Side-chain substitutions in a minibinder against a host attachment protein

The target is the host attachment protein from Gammaproteobacteria.

Target sequence: MPNTWVLVADSSRARIFSADSLTSPLTEFRTLVHPEGRQHEQDITSDLPGSQAGQDGRHHAVSSETDPKKTEAINFAKTISDYLEESINKHSYTRLVVVAAPAFLGLLREHMRPESSKRVTLELNKDLTQHSTDDIRQHLPQRLPDKAS

Starting binder sequence: SEEERERLRKIIEEVIRILSEALPEEAYSFEKLRNLENLEDVRLAIEFYVKRHGKVPEKVRERLREVLQ

Backbone model:
């Protein structure tokens, strides 16, 4: 039975694909969209190179204040998590590949339910939401890892 | 057998340790290797992670190969 799902997501959109076998192409069958998550993408100041290496990203003293953008990303991660868990209850997939950029992948991990998390066989830390189905498939191993039994 | 499963678990934990030292920002992803239940799939996942990160030193790649033998 076809039972591998590939989730490709960012804070605005989640594209969900199925694979009939571990070596087959992907078939996109669902898109979840979170309108609030896209409302400030045009305001992106480049995260300049300094923000990664010597940036104040290590100042631990500042507790995160409520950030509407982060709150919406969390809400979307929860929506995705609920969908994945409900789909397990319907026996829709037994293996899951998760593709998302680092920050959103972290949110997905924090909100994924245990049964969904146990089915994850591979994670790819990259935002591929704008890529074609064929391009996405090419970023994954030729044979997807199996979760036997 | 239970012996084979315990052997696999020990291999997976060592792989997670090696990969997490080499690629610390992806350490949480490597924890999902515990979901794999045969050695061939562990090899596939390792090849995938190592290949996409051209910064994994050859010494680390050799150590991974030794653990997977």

All structures and outcomes here are computed from a structural model, so they are plausible predictions that no measurement has verified.

Problem. The starting binder is the first baseline, the design to beat. A candidate puts glycine in place of its Lys32, which lies in helix 2 against target Val120 and Glu123, near the like-charged Arg109. What happens without this side chain?

Solution. Computed binding goes down sharply, and no reliable bound arrangement emerges. Lost packing and a more flexible helix probably outweigh any relief from repulsion. The baseline keeps lysine.

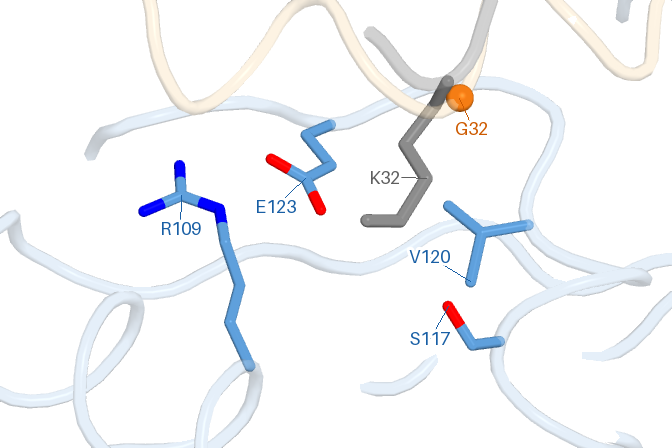
Glycine in place of binder Lys32, overlaid on the baseline pose, with the old side chain gray, the new residue orange, and target Arg109, Val120 and Glu123 blue. The close-ups each come from a single predicted structure, whose polar contacts are dashed; only those that persist from model to model count as bonds in the text.

Problem. Binder Tyr28, in helix 2, rests against target Arg109. How does aspartate in place of Tyr28 fare?

Solution. The substitution is computed to be favorable, and this candidate becomes the baseline. Asp28 forms a salt bridge with target Arg109, a pairing of opposite charges that may explain its advantage over tyrosine.

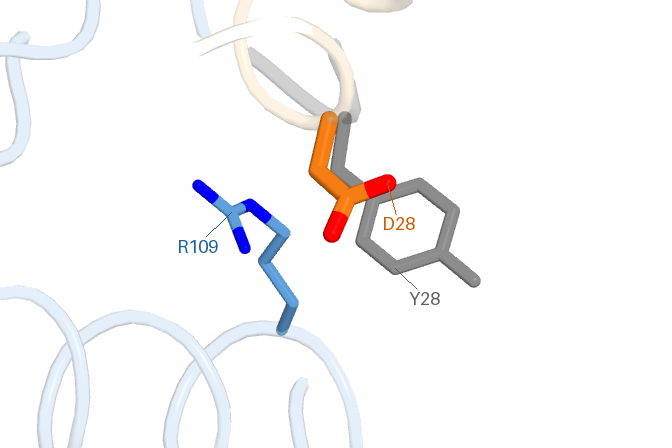
Aspartate in place of binder Tyr28, beside target Arg109.

Problem. Binder Glu37, in the loop between helices 2 and 3, forms a salt bridge with target Lys147. What does methionine in place of Glu37 do?

Solution. Computed binding is about unchanged, so the baseline keeps glutamate. Methionine lies against target Lys147 and Ala148, while binder Phe48 loses contact with target Leu140. The new packing may roughly offset what is lost.

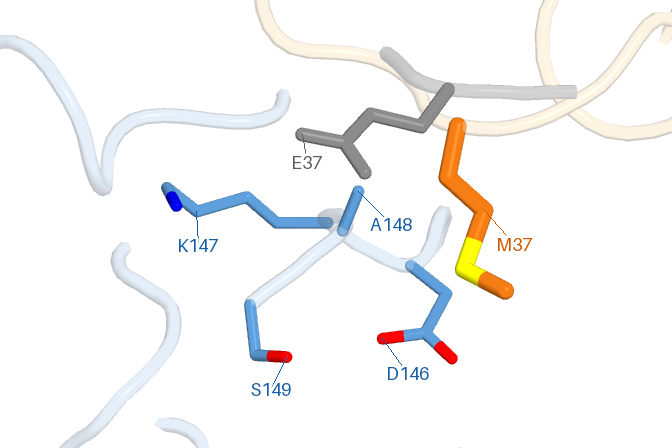
Methionine in place of binder Glu37, beside target Asp146, Lys147 and Ala148.

Problem. Binder Phe48, in helix 3, covers a nonpolar patch formed by target Leu122, Leu124, Leu140 and Pro141. How does leucine in place of Phe48 compare?

Solution. It is computed to be strongly unfavorable, and the model cannot place the binder with confidence. Leucine is also hydrophobic, but its shorter, branched side chain may not reach across the patch.

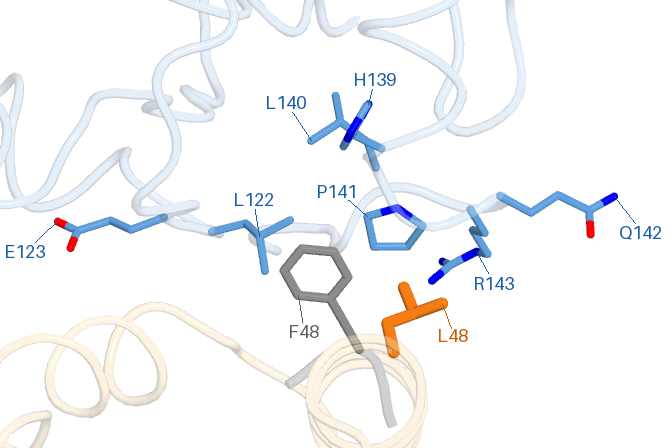
Leucine in place of binder Phe48, overlaid on the baseline pose near target Leu122, Leu140 and Pro141.

Problem. In the current baseline, Lys32 touches target Val120, sits near Arg109, and forms a salt bridge with Glu123. What follows from tyrosine in place of Lys32?

Solution. Computed binding goes far down, leaving no dependable complex. Like glycine, tyrosine lacks the long, positively charged side chain that seems to suit target Glu123.

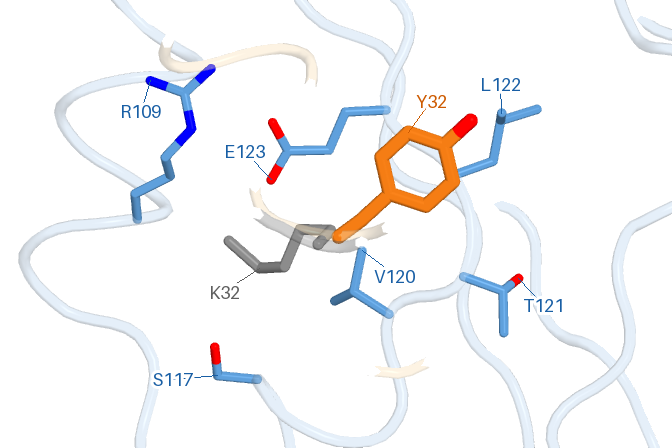
Tyrosine in place of binder Lys32, overlaid on the baseline pose near target Arg109, Val120 and Glu123.

Problem. Binder Leu44, in helix 3, nestles against Pro141, Arg143 and Pro145 of a target loop. What is the effect of tryptophan in place of Leu44?

Solution. This candidate is computed to be highly unfavorable, and its position on the target is uncertain. The double ring may be too bulky to sit against the loop as leucine does.

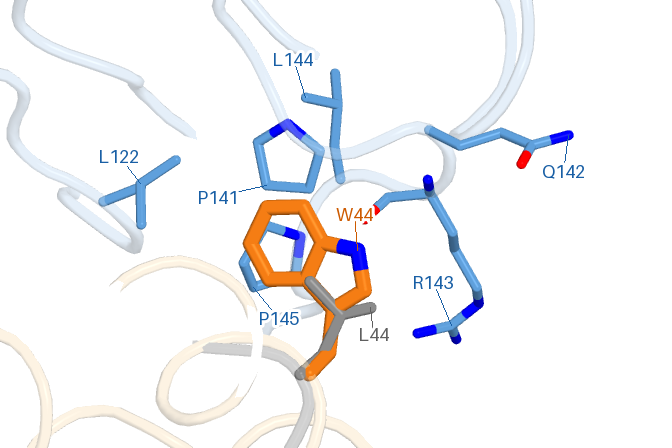
Tryptophan in place of binder Leu44, overlaid on the baseline pose near target Pro141, Arg143 and Pro145.

Problem. Another candidate has tyrosine in place of binder Leu44, at the same contact with target Pro141, Arg143 and Pro145. How does a single ring fare?

Solution. Computed binding goes down steeply, with no trustworthy placement. A flat, rigid ring with a polar tip probably fits this surface less well than compact leucine.

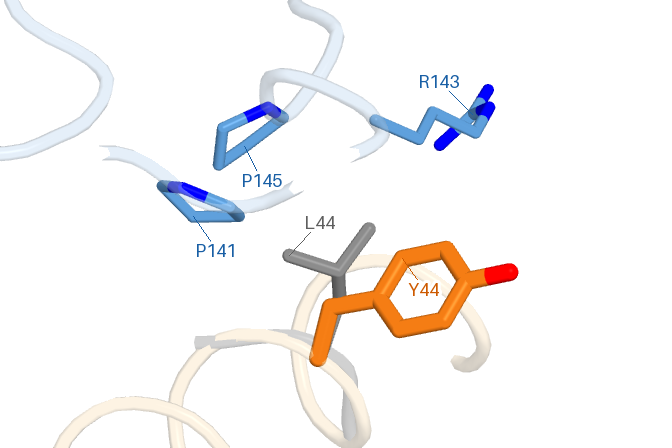
Tyrosine in place of binder Leu44, overlaid on the baseline pose near target Pro141, Arg143 and Pro145.

Problem. Binder Asn35, at the end of helix 2, touches target Lys118 and hydrogen-bonds to the backbone of target Ser117 and Val120. What does tyrosine in place of Asn35 do?

Solution. The substitution is computed to be very unfavorable, and no convincing complex results. Backbone hydrogen bonds demand particular distances and angles, which the much larger tyrosine probably cannot meet.

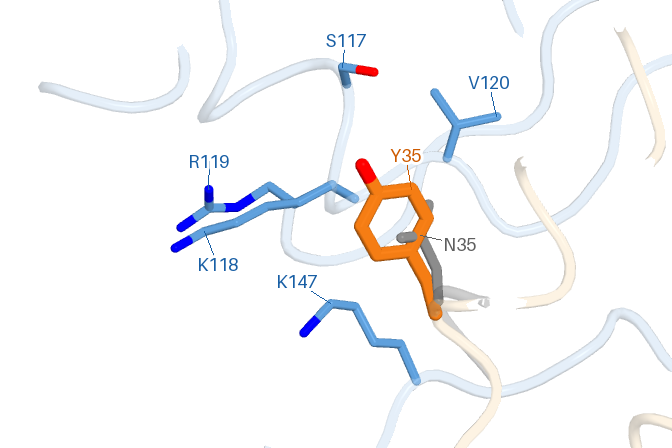
Tyrosine in place of binder Asn35, overlaid on the baseline pose near target Ser117, Lys118 and Val120.

Problem. Binder Tyr49, in helix 3, meets a target strand, leaning on Leu122 and hydrogen-bonding to the backbone of Glu123. How does tryptophan in place of Tyr49 compare?

Solution. Computed binding goes down by a wide margin, and the bound geometry is unresolved. Tryptophan remains aromatic but lacks the hydroxyl that likely fastens tyrosine to the strand.

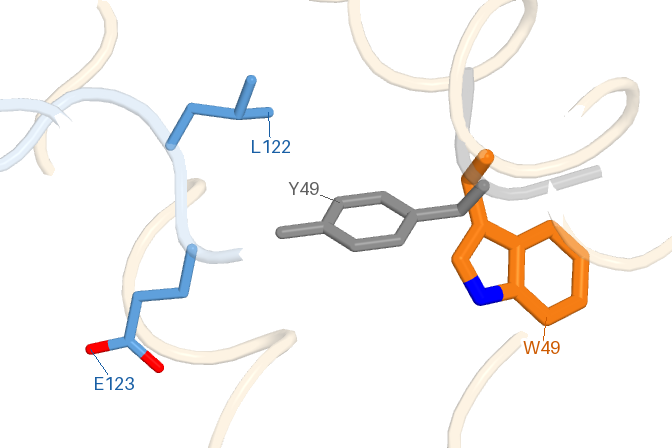
Tryptophan in place of binder Tyr49, overlaid on the baseline pose near target Leu122 and Glu123.

Problem. Binder Asn35 reaches the target backbone at Ser117 and Val120. What happens with a smaller polar residue, serine in place of Asn35?

Solution. Serine is computed to be strongly unfavorable, with no reliable contacts to inspect. It can form hydrogen bonds but may fall short of these partners. Together with the tyrosine result, this suggests that asparagine's length and amide group both matter.

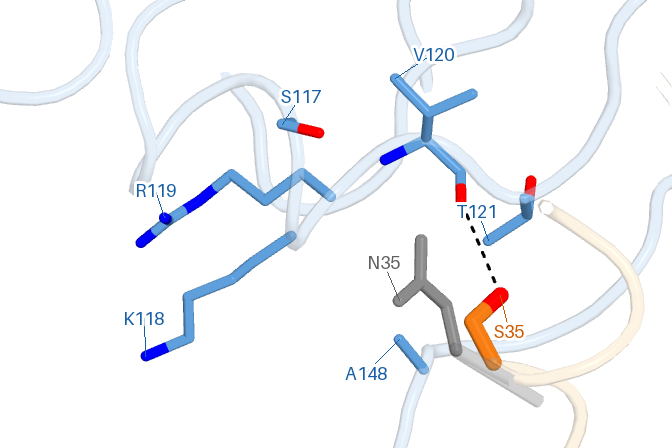
Serine in place of binder Asn35, with target Ser117, Lys118 and Val120.

Problem. Binder Ser29, in helix 2, hydrogen-bonds to target Arg109 and Glu123. What is the effect of lysine in place of Ser29?

Solution. Computed binding goes down greatly, and the model settles on no clear arrangement. Lysine could in principle pair with target Glu123, but it probably crowds the site and brings positive charge close to target Arg109.

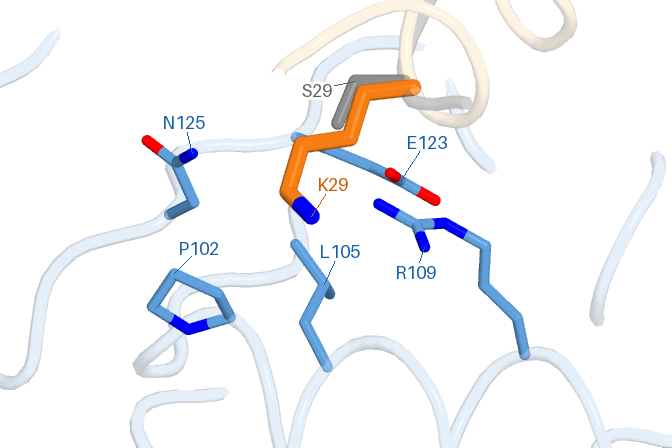
Lysine in place of binder Ser29, overlaid on the baseline pose near target Arg109, Glu123 and Asn125.

Problem. One candidate combines tyrosine in place of Lys32 with isoleucine in place of Phe48. The lysine contacts target Val120 and Glu123, and the phenylalanine covers target Leu122, Leu124, Leu140 and Pro141. How does the pair fare?

Solution. It is computed to be highly unfavorable and yields no dependable complex. Tyrosine at binder position 32 is already very costly alone, so the effect of isoleucine cannot be separated out.

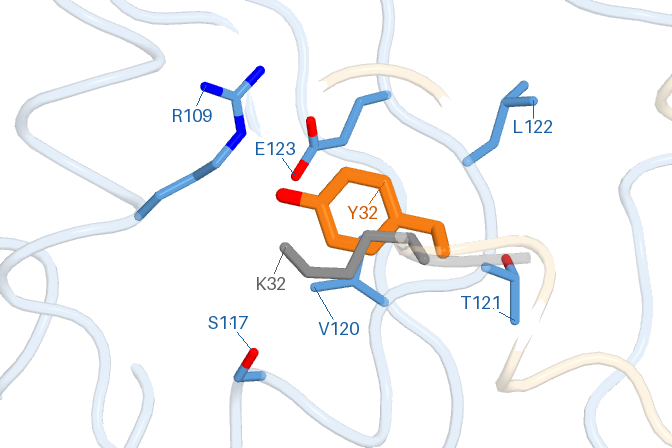
Tyrosine in place of binder Lys32, overlaid on the baseline pose near target Arg109, Val120 and Glu123.

Problem. Binder Tyr49 contacts target Leu122 and the Glu123 backbone, while binder Arg52, a turn further along helix 3, touches target Leu124. What follows from glutamine in place of Tyr49 together with histidine in place of Arg52?

Solution. Computed binding goes down sharply, and the binder's placement is doubtful. Weaker contact along the target strand is a plausible cause, but neither substitution can be blamed individually.

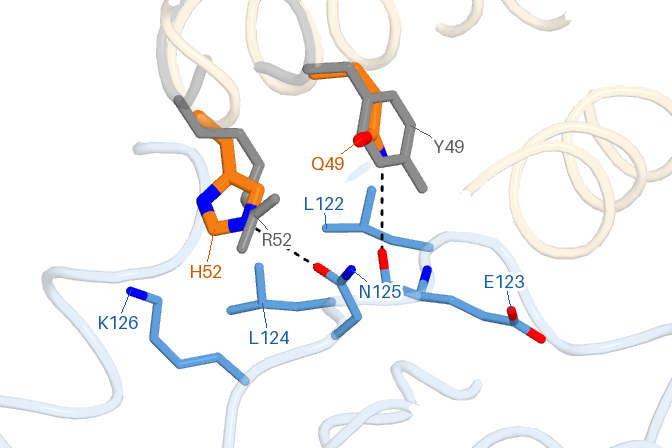
Glutamine in place of binder Tyr49 and histidine in place of binder Arg52, with target Leu122, Glu123 and Leu124.

Problem. The baseline still has Leu44 against target Pro141, Arg143 and Pro145. What does lysine in place of Leu44 do?

Solution. Lysine is computed to be very unfavorable, giving no credible bound structure. Its charge probably sits poorly beside the target's prolines and Arg143. With the two aromatic results, this points to a need for a moderately sized nonpolar side chain.

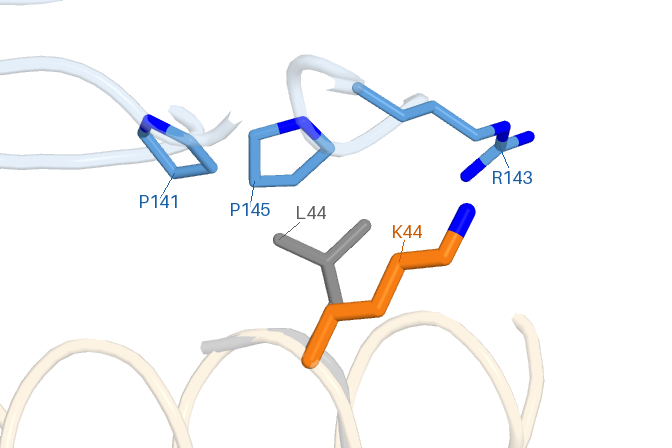
Lysine in place of binder Leu44, overlaid on the baseline pose near target Pro141, Arg143 and Pro145.

Problem. Binder Phe48 spans target Leu122, Leu124, Leu140 and Pro141. How does threonine in place of Phe48 compare?

Solution. Computed binding goes far down, and the model offers no firm placement. Threonine is shorter than leucine and partly polar, so it likely leaves much of the patch uncovered.

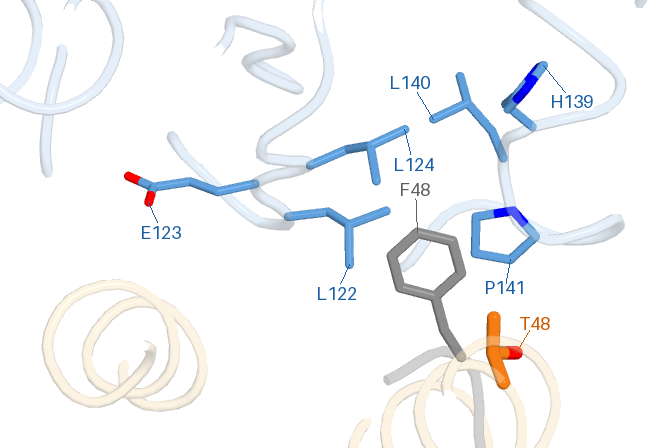
Threonine in place of binder Phe48, overlaid on the baseline pose near target Leu122, Leu124, Leu140 and Pro141.

Problem. Binder Asp41, in helix 3, engages a target loop through a salt bridge with Arg143, contact with Pro145 and Asp146, and a hydrogen bond to the Asp146 backbone. What happens with alanine in place of Asp41?

Solution. The substitution is computed to be strongly unfavorable, and the complex becomes uncertain. A methyl group can supply neither the salt bridge nor the hydrogen bond, which probably explains the loss.

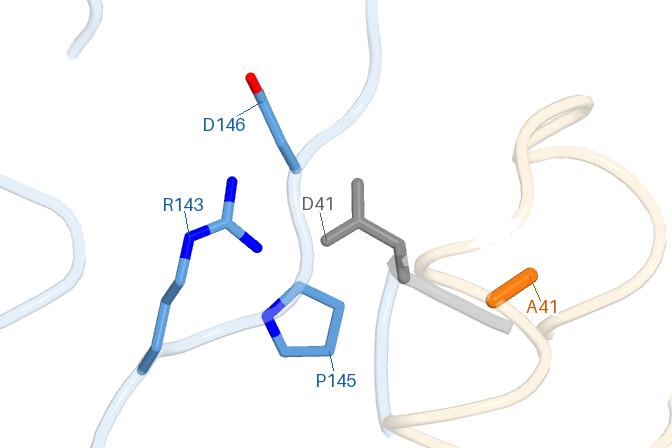
Alanine in place of binder Asp41, overlaid on the baseline pose near target Arg143, Pro145 and Asp146.

Problem. Binder Asp28, the only substitution carried forward so far, forms a salt bridge with target Arg109, and binder Arg52 rests on target Leu124. What is the effect of arginine in place of Asp28 together with valine in place of Arg52?

Solution. Computed binding goes up, and both substitutions enter the baseline. Binder Arg28 lies against target Arg109 despite their like charges, and binder Val52 keeps the contact with target Leu124. Valine may suit that nonpolar neighbor better, but the contacts do not clearly explain the gain, and neither substitution is tested alone. The salt bridge at position 28 is evidently dispensable in this combination.

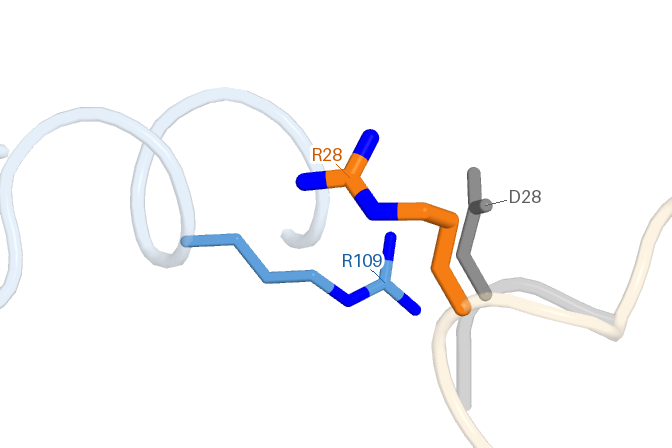
Arginine in place of binder Asp28, beside target Arg109.

Problem. In this baseline, Phe48 still covers target Leu122, Leu124, Leu140 and Pro141. How does methionine in place of Phe48 fare?

Solution. Methionine is computed to be favorable and is kept. It touches the same target residues, and its long, unbranched side chain may adapt to the patch with a reach that leucine and threonine lack, although those were tried on an earlier baseline. Elsewhere, binder Glu26, Leu36 and Val52 gain contacts with target Asn125, Pro145 and Lys126, respectively. Binder Lys32 is no longer close to target Arg109 and loses its salt bridge with target Glu123, so its value may lie as much in packing as in charge. Binder Asn35 gives up its hydrogen bond to the backbone of target Ser117.

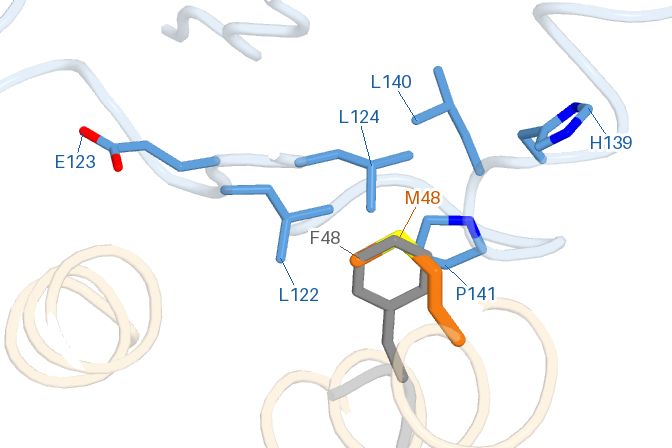
Methionine in place of binder Phe48, beside target Leu122, Leu124, Leu140 and Pro141.

This candidate ranks highest in the series, with computed binding far above that of the starting binder. It carries arginine in place of Tyr28, methionine in place of Phe48 and valine in place of Arg52.

Final binder sequence: SEEERERLRKIIEEVIRILSEALPEEARSFEKLRNLENLEDVRLAIEMYVKVHGKVPEKVRERLREVLQ

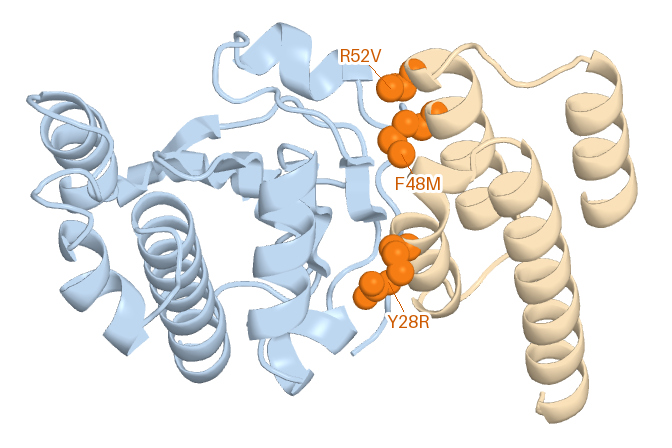
The whole final complex, with the target pale blue, the binder pale orange, and the side chains that differ from the start as orange spheres.

The predictions favor a binder that covers the target's nonpolar patch and surrounds it with closely fitted polar contacts. On binder helix 3, position 48 calls for a hydrophobic side chain long enough to span target Leu122, Leu124, Leu140 and Pro141, with methionine ahead of phenylalanine. The same helix does best with compact leucine at 44, aspartate at 41 for target Arg143 and the Asp146 backbone, and tyrosine at 49 for the backbone of target Glu123.

On binder helix 2, the predictions favor small, polar serine at 29 for target Arg109 and Glu123, lysine at 32 along target Val120 and Glu123, and asparagine at 35 for the backbone of target Val120. There is more freedom at binder position 37, which accepts glutamate or methionine, and at 28, where aspartate is favored over tyrosine and arginine is supported only together with valine at 52. The substitutions to avoid in the binder are short, branched residues at 48, large rings or lysine at 44, alanine at 41, tryptophan at 49, lysine at 29, glycine or tyrosine at 32, and serine or tyrosine at 35.